Target, a DUF4265 domain-containing protein from Spongiibacteraceae: MSSDDFSATETRIELLAGIHPSNRQPIFEQVLVTPTDTEDQYKLLKSPLFVRGVAAQDVVSLQKASRGRFDVVSRSGVLALRVFFKSPDPDLETQLSAEMEKLGGSLDIQSERALAYSIHFGVGFSSIEGLISQWIGDKQVQWNYGNVYDPKTGEPLNWWQDMLNA

Starting binder, an 81-residue miniprotein: DEEETLELALFFLPVFLDALAEGILSVSNPDPDPDSPPGAVSRFTSFDFIYSLAKNFLRSRRFRRRAPFRFYFRRRRRRRR

This is the structural model for those sequences.
């Protein structure tokens, strides 16, 4: 048995999803995590719907003076993939989730008009994007990766290249 | 680009409101201002935030049209349009 009981404990932390540009009001996403044996470091159990730059199984370190802000300590290789609908579409949700499971992915968060998936980058971006385009041929759906591009600059983060070069 | 951002912001408005109602998102008070009521968020305030999110979404979508992953995946080139 691990001496690290908090590893089995699920809890939620608030991560900053954005700041209102006019009144500076913060918007937080409630993210399911488990504590690590390092203070203020948490492993995400699910990929977020709105928070960018992080995915399930990544470890983050909370910034003490800045509520909800964090640094990524380690990356798992999981891609966060989010799908948004103009109108609820339970049939597409069911079909897309089944296809993601065939590729080893999982549905992490379900909202009325939004889905968050986790899927390992080793599946291949071409395969993932091919699957998405097969099921999403309608302009009523939008999707993006949550952790491929830098939230600040919009440039690729390229963490997957470092994992391959090891 | 501002018209596309506005259209996308309108797309995301109900997504955001659903996420608030479901407890996925929460809004906290801004940094202390003694004249501000605690926890208050208007729909107009929420729309300005969603407009900002739409801008960030478009930046992320635009970069999907580049080929940052070619050396370990089957090629699925994003061409500039």
């Amino acid at each position: 048995m691990s001496s690290d009981d908090f590893s089995a404990t699920e809890t939620r932390i608030e991560l900053l999803a954005g700041i209102h540009p006019s009144n500076r009001q913060p918007i937080f996403e409630q993210v399911l995590v488990t504590p690590t044996d390092t203070e203020d470091q948490y492993k995400l159990l699910k990929s977020p719907l709105f928070v960018r730059g992080v995915a399930a199984q990544d470890v983050v370190s909370l910034q003490k003076a800045s509520r909800g802000r964090f640094d990524v300590v380690s990356r798992s290789g999981v891609l966060a993939l989010r799908v948004f609908f103009k109108s609820p579409d339970p049939d597409l949700e069911t079909q897309l989730s089944a296809e993601m499971e065939k590729l080893g992915g999982s549905l992490d968060i379900q909202s009325e008009r939004a889905l968050a998936y986790s899927i390992h980058f080793g599946v291949g971006f071409s395969s993932i994007e091919g699957l998405i385009s097969q099921w999403i041929g309608d302009k009523q759906v939008q999707w993006n990766y949550g952790n491929v591009y830098d939230p600040k600059t919009g440039e690729p983060l390229n963490w997957w290249q470092d994992m391959l070069n090891a | 680009d501002e018209e596309e951002t506005l259209e996308l912001a309108l797309f995301f408005l109900p997504v955001f409101l659903d996420a608030l109602a479901e407890g996925i998102l929460s809004v906290s008070n801004p940094d202390p201002d003694p004249d501000s009521p605690p926890g208050a968020v208007s729909r107009f305030t929420s729309f300005d935030f969603i407009y900002s999110l739409a801008k960030n979404f478009l930046r992320s979508r635009r970069f999907r049209r580049r080929a940052p992953f070619r050396f370990y995946f089957r090629r699925r080139r994003r061409r500039r349009r």

The binder's first helix lies against target Phe50, Phe84 and Arg113, and its short strand pairs with the target strand around Phe28. Its second helix runs from target His20 past Arg52 and Trp143 toward Phe125. All structures and outcomes here come from computer prediction, not from experiment. Each mutant is built from and compared with the reference, the best design so far. Mutated residues are always the binder's.

## Mutant 1

Phe16→Gly and Leu53→Ile are made together. Phe16 rests on target Ile27, while Leu53 has no stable partner. Predicted affinity decreases, and the starting design remains the reference. Ile53 reaches target Phe50, but Gly16 makes no steady contact. Glycine removes a hydrophobic ring and tends to destabilize helices, making it the likelier cause, although neither mutation is tested alone.

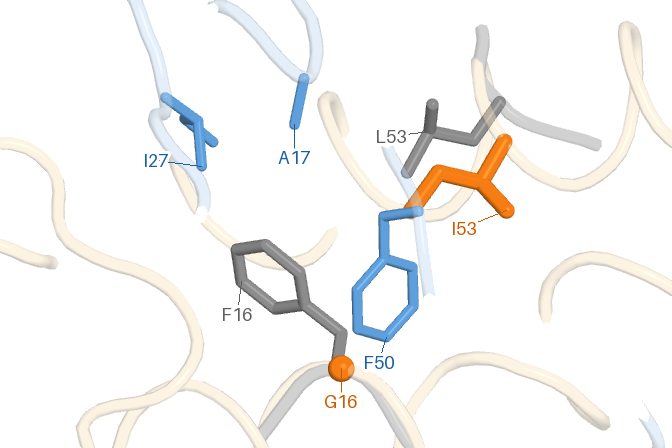
Leu53→Ile and Phe16→Gly near target Ala17, Ile27 and Phe50, with old side chains gray, new ones orange and target residues blue. Only one of the repeated predictions is pictured each time, with dashes for its possible hydrogen bonds; the text counts only contacts that most of the models share.

## Mutant 2

Phe69→Met replaces a ring lying against target Phe125, Val148 and Trp160, and Arg78→His alters a residue with no regular contact. Predicted affinity is about the same, so neither is kept. Met69 touches target Ser126 instead, binder Pro68 meets target Phe125, and His78 stays free. The original aromatic packing at position 69 appears dispensable.

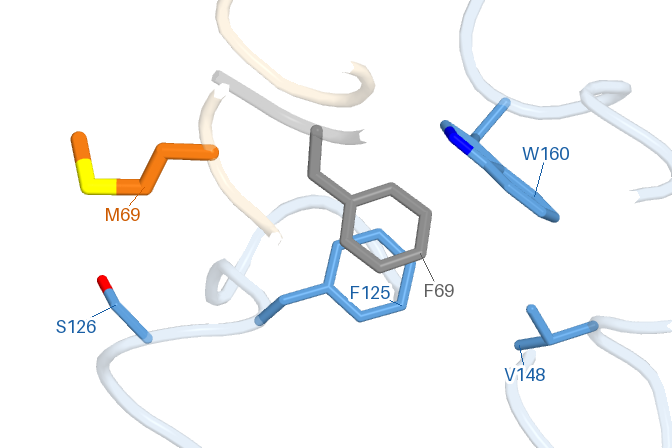
Phe69→Met with target Phe125, Ser126, Val148 and Trp160.

## Mutant 3

This mutant combines Leu25→Ile and Pro68→Val. Leu25, in the strand, contacts target Ile27, Glu29 and Phe50, whereas Pro68 only grazes target Trp160 and Gln161. There is no appreciable change in predicted affinity, and the reference stands. Ile25 keeps the leucine's partners and adds target Phe28, while Val68 meets target Phe125. Binder Ser26 loses its hydrogen bond to target Gln30. Isoleucine probably serves as an equivalent hydrophobic filler.

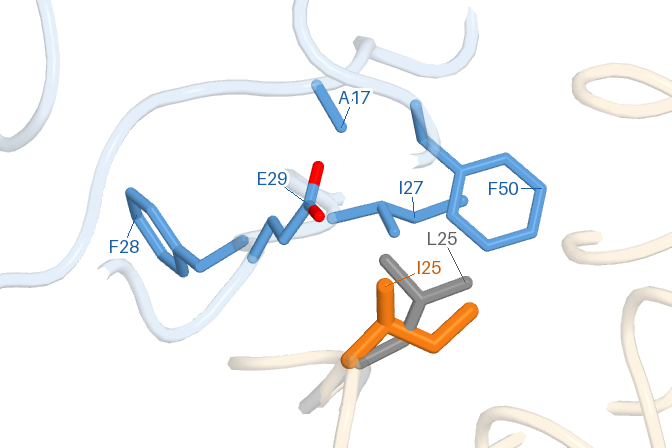
Leu25→Ile among target Ala17, Ile27, Phe28, Glu29 and Phe50.

## Mutant 4

Asn56→Asp changes a neighbor of target Arg52, and Phe71→Leu changes a residue that brushes target Gln161. Predicted affinity holds level, and both are set aside. Asp56 forms a salt bridge with target Arg52, and Leu71 has no lasting contact. The new charge pair may only repay the cost of drawing both groups out of water.

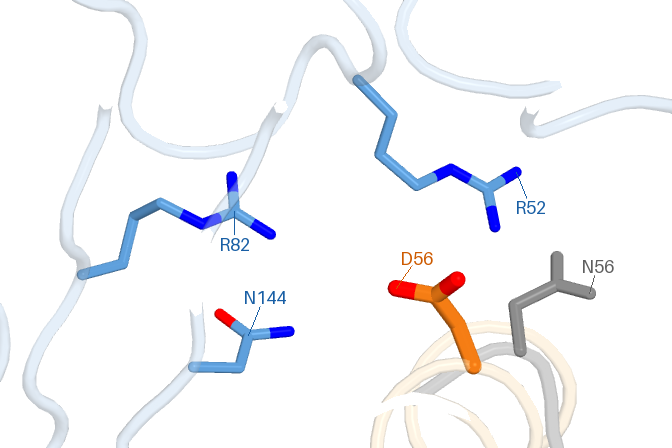
Asn56→Asp with target Arg52, Arg82 and Asn144.

## Mutant 5

The mutations are Asp48→Gly and Tyr72→Glu. Asp48 sits against target His20 and Pro21, and Tyr72 against target Leu164. The pair leaves predicted affinity essentially unchanged and is not retained. Gly48 keeps only marginal contact, while Glu72 hydrogen-bonds to target Ser126. Elsewhere, hydrogen bonds to target Gln25 and Gln142 disappear, so gains and losses may cancel.

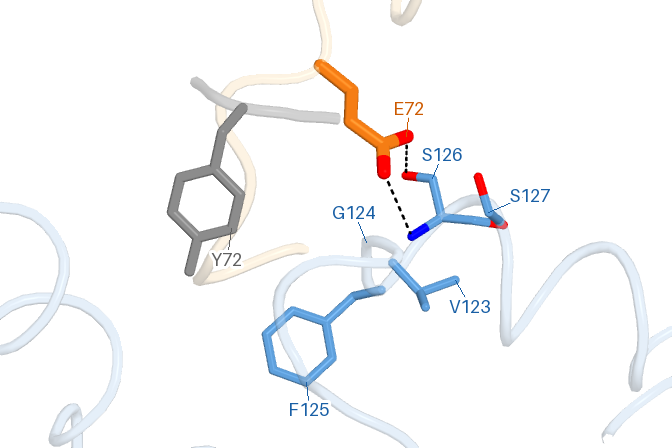
Tyr72→Glu near target Phe125, Ser126 and Ser127, with the old binder laid onto the new pose.

## Mutant 6

Thr45→Asp and Ser60→Asp add acidic groups to the second helix. The backbone of Thr45 hydrogen-bonds to target His20, and Ser60 lies just within reach of target Asn144 and Tyr149. Predicted affinity increases, and this mutant becomes the reference.

Asp45 keeps the backbone bond and now also leans on target His20. Asp60 forms a salt bridge with target Arg52 and lies against target Tyr149. Charge pairing combined with added packing is a plausible explanation, but the credit cannot be divided between the mutations. Mutant 4 suggests that a bridge to this arginine is not automatically useful.

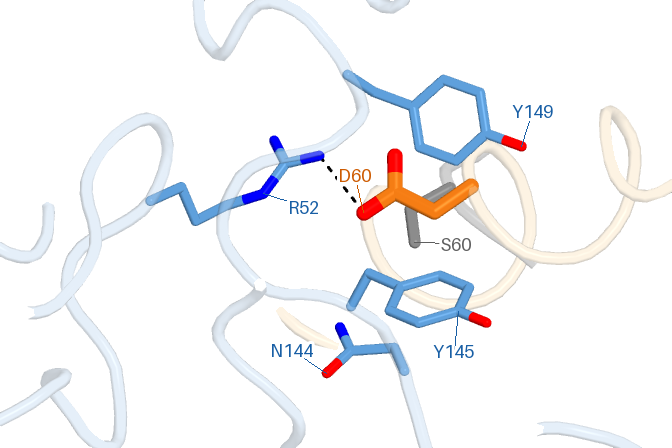
Ser60→Asp with target Arg52, Asn144, Tyr145 and Tyr149.

## Mutant 7

Phe12→Glu replaces a helix residue touching target Phe84, and Val27→Gly replaces a strand residue touching target Gln25. The result is a decrease in predicted affinity, so both are dropped. Glu12 still meets target Phe84, but Gly27 hardly reaches the target, and binder Val15 and Ile24 lose hydrophobic contacts. A carboxylate is a poor match for an aromatic face, and glycine may loosen the strand. Either could be responsible.

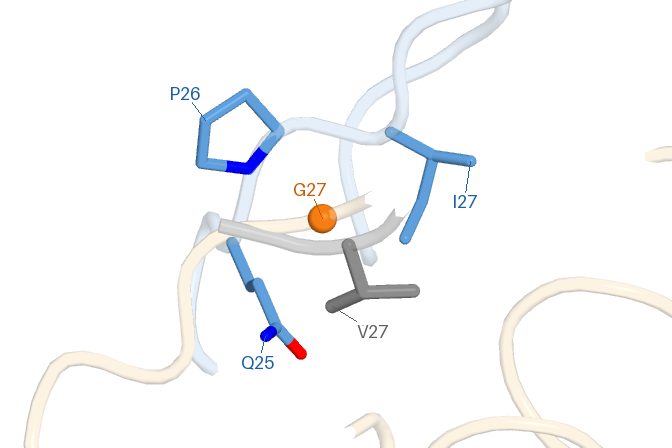
Val27→Gly beside target Gln25, Pro26 and Ile27.

## Mutant 8

Val41→Glu alters a position with no steady partner, while Arg64→Met alters one that contacts target Glu129 in the current reference. Predicted affinity scarcely moves, and neither is adopted. Glu41 remains unengaged, and Met64 settles against target Trp143 and Tyr145. Nonpolar packing may substitute for what the arginine provides.

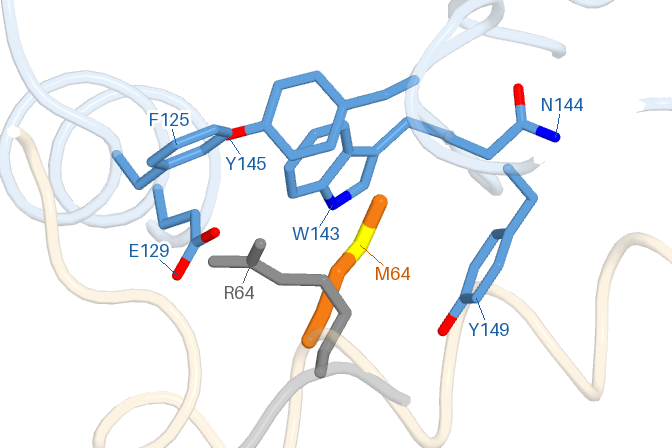
Arg64→Met with target Phe125, Glu129, Trp143, Tyr145 and Tyr149.

## Mutant 9

Glu7→Asp and Glu22→Asp shorten acidic side chains. Glu7 forms a salt bridge with target Lys139. Glu22 hydrogen-bonds to target Ser111 and the backbone of target Glu112, close to the latter's negative charge. No clear change in predicted affinity follows, and the reference is retained. Asp7 loses the bridge, and Asp22 only skims target Ser111, suggesting that these polar links contribute little overall.

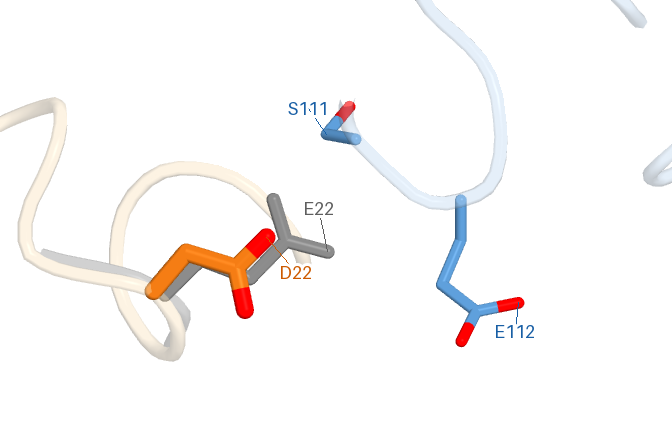
Glu22→Asp beside target Ser111 and Glu112.

## Mutant 10

Here Phe11→Val accompanies Phe12→Glu. Phe11 spans target Phe84 to Lys86 and Gln140 to Gln142, and Phe12 contacts target Phe84. Predicted affinity decreases, and the mutant is discarded. The smaller Val11 no longer reaches target Gln140 or Val141, while Glu12 stays against target Phe84. As in mutant 7, binder Val15 parts from target Phe50 and binder Ile24 from target Leu49. This repetition points toward the shared Phe12→Glu, though Val11 may also contribute.

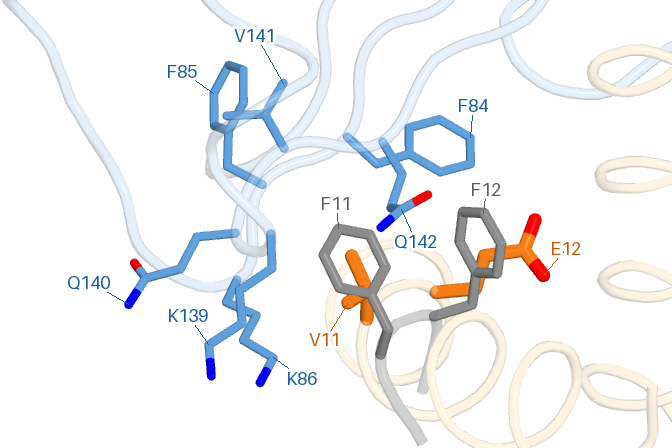
Phe11→Val and Phe12→Glu with target Phe84 to Lys86 and Lys139 to Gln142.

## Mutant 11

Pro68→Trp and Arg70→Thr change residues that have no consistent target contact in the reference. Predicted affinity stays comparable, and neither is carried forward. Trp68 lies against target Phe125 and Glu129, and Thr70 brushes target Gln161. As with Val68 earlier, added contact in this region brings no evident benefit.

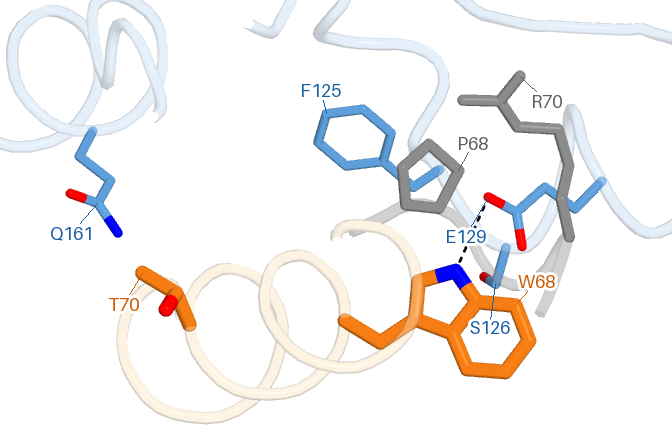
Pro68→Trp and Arg70→Thr near target Phe125, Ser126, Glu129 and Gln161, with the old binder laid onto the new pose.

## Mutant 12

Ala19→Tyr enlarges a residue facing target Phe50, and Arg59→Thr shortens one touching target Gly154. With these mutations predicted affinity decreases, so the reference is unchanged. Tyr19 contacts target Leu49 as well as Phe50, but binder Asp18 and Glu22 lose contacts with target Glu112 and Ser111, respectively. Thr59 has no stable partner. The bulky ring may displace the end of the first helix, although threonine, a weak helix former, could share the blame.

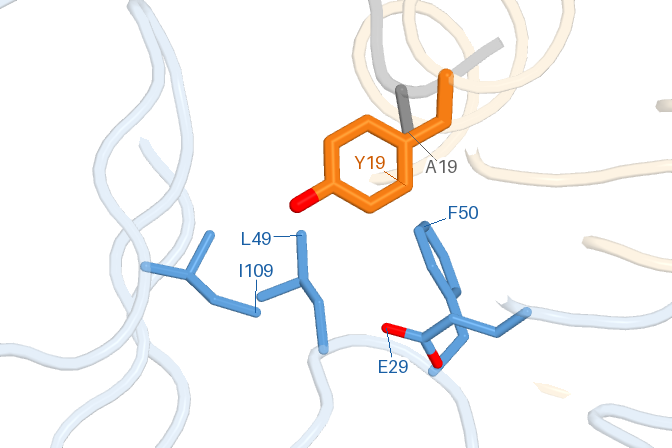
Ala19→Tyr with target Glu29, Leu49, Phe50 and Ile109.

## Mutant 13

Pro30→Glu is paired with Phe71→Asn. Pro30, in a loop, lightly touches target Arg24 to Pro26, and Phe71 has no steady contact. Predicted affinity is similar to that of the reference, which stays in place. Glu30 forms a salt bridge with target Arg67, while Asn71 remains free. Losing proline's rigidity may offset the new bridge.

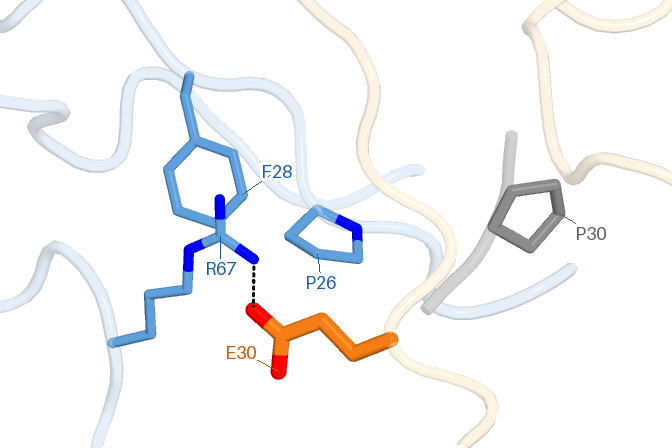
Pro30→Glu near target Pro26, Phe28 and Arg67, with the old binder laid onto the new pose.

## Mutant 14

Glu22→Lys reverses the charge beside target Ser111 and Glu112, and Ser42→Leu changes a residue without a regular partner. The effect on predicted affinity is negligible, and neither is kept. Lys22 touches target Ser111 but loses the hydrogen bonds and makes no salt bridge. Leu42 stays unengaged. Together with mutant 9, this suggests that position 22 tolerates changes in both length and charge.

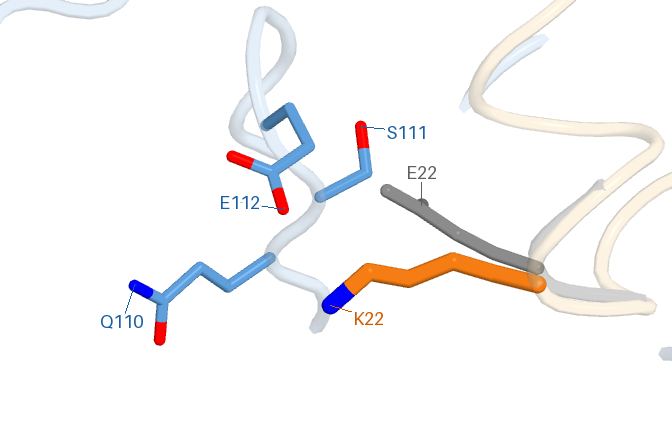
Glu22→Lys beside target Gln110, Ser111 and Glu112.

## Mutant 15

Ser42→Asn and Arg70→Asn both affect second-helix residues that lack stable target contacts. Predicted affinity again shows no real change, and the reference stands. Neither asparagine finds a partner, which probably explains the result, although binder Phe73 now touches target Leu164.

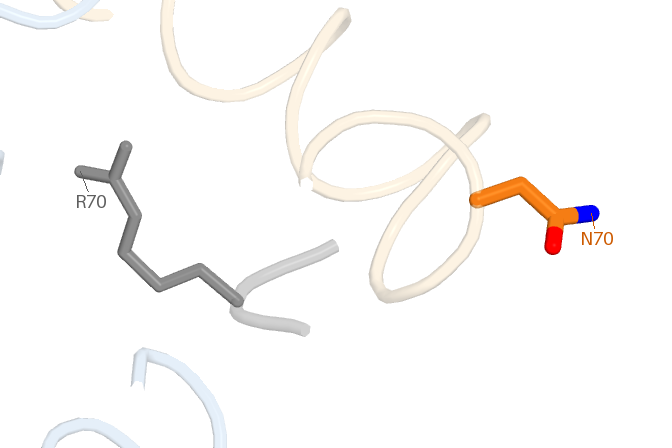
Arg70→Asn, with the old binder laid onto the new pose and no target residue near enough to draw.

## Mutant 16

Phe49→His and Leu53→Phe lie one helical turn apart. In the reference, Phe49 contacts target Ala17, Gly18 and Ile27, and Leu53 contacts target Phe50. Predicted affinity increases, making this mutant the new reference.

His49 sits among target Ile19, His20, Gln25 and Ile27 and hydrogen-bonds to the backbone of target Gln25. Phe53 lies against target Phe50, which binder Phe16 now also touches. Histidine offers a flat ring with hydrogen-bonding ability, which seems to suit this partly polar spot, while Phe53 may fill out an aromatic cluster. Their separate contributions are unknown.

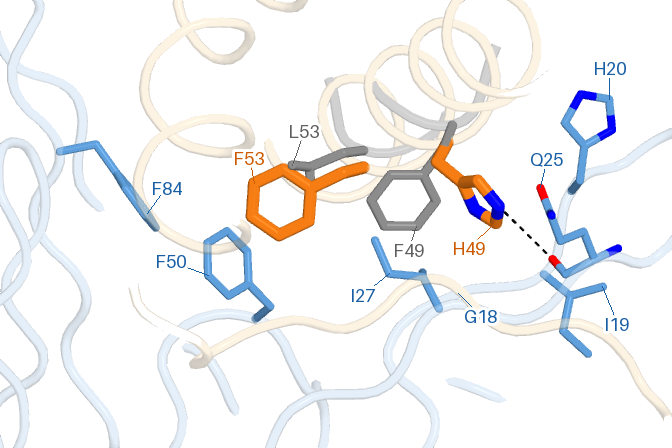
Phe49→His and Leu53→Phe with target Gly18, Ile19, His20, Gln25, Ile27, Phe50 and Phe84.

## Mutant 17

Phe12→Ile changes the residue on target Phe84, and Arg78→Gln changes one with no steady contact. Predicted affinity decreases sharply, and both are rejected. Ile12 still touches target Phe84 and Gln78 stays free, but binder Ile24, Asp45 and Asp48 lose contacts elsewhere. The contacts do not readily explain so large a drop. Because position 78 tolerated histidine and every mutant lacking Phe12 fares worse, loss of that ring is the likelier cause.

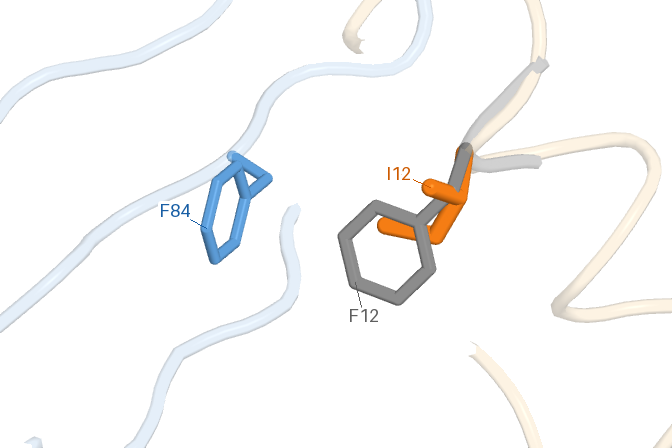
Phe12→Ile beside target Phe84.

## Mutant 18

Pro14→Trp replaces a residue against target Arg113. Phe57→Thr replaces one lying across target Phe84, Gln142, Trp143 and Asn144. There is a large decrease in predicted affinity, and the reference is retained. The binder shifts on the target, with both new residues making only glancing contact and hydrogen bonds to target Ser111 and Gln30 lost. Removing Phe57 probably takes away an anchor, though the bulky Trp14 may also disturb the fit.

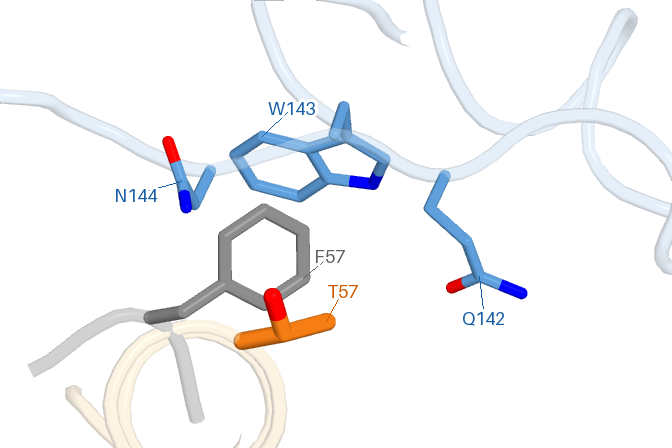
Phe57→Thr near target Gln142, Trp143 and Asn144, with the old binder laid onto the new pose.

## The resulting design

Mutant 16 is the best design overall, carrying Thr45→Asp, Phe49→His, Leu53→Phe and Ser60→Asp. Its predicted affinity is far higher than that of the starting binder, and its interface is modelled with confidence.

Final sequence: DEEETLELALFFLPVFLDALAEGILSVSNPDPDPDSPPGAVSRFDSFDHIYSFAKNFLRDRRFRRRAPFRFYFRRRRRRRR

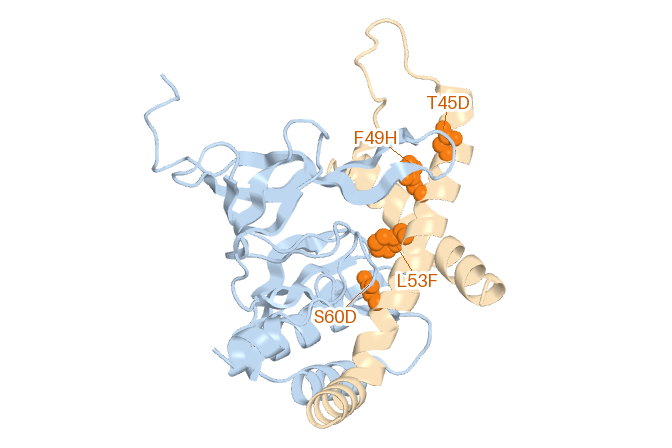
The final complex, with the target pale blue, the binder pale orange and side chains that differ from the start shown as orange spheres.

## What the predictions favor

The predictions favor a hydrophobic, largely aromatic core. Binder Phe11, Phe12 and Phe57 gather around target Phe84, while binder Phe16 and Phe53, with Val15, Ala19, Ile24 and Leu25, cover target Phe50. The binder strand pairs with the target backbone at Pro26, Phe28 and Gln30. Around this core, the favored binder residues are a hydrogen-bonding ring at 49 facing target Gln25, an aspartate at 45 beside target His20, and an aspartate at 60 reaching target Arg52 and Tyr149.

Changes to avoid in the binder are replacing Phe12, even with isoleucine, shrinking Phe11 or Phe57, placing glycine at 16 or 27, and adding bulk at 14 or 19. Each accompanies lower predicted affinity, though always alongside a second mutation. Binder positions 22, 42, 68 to 72 and 7 tolerate the substitutions tried, and new salt bridges from 30 or 56 bring no predicted gain.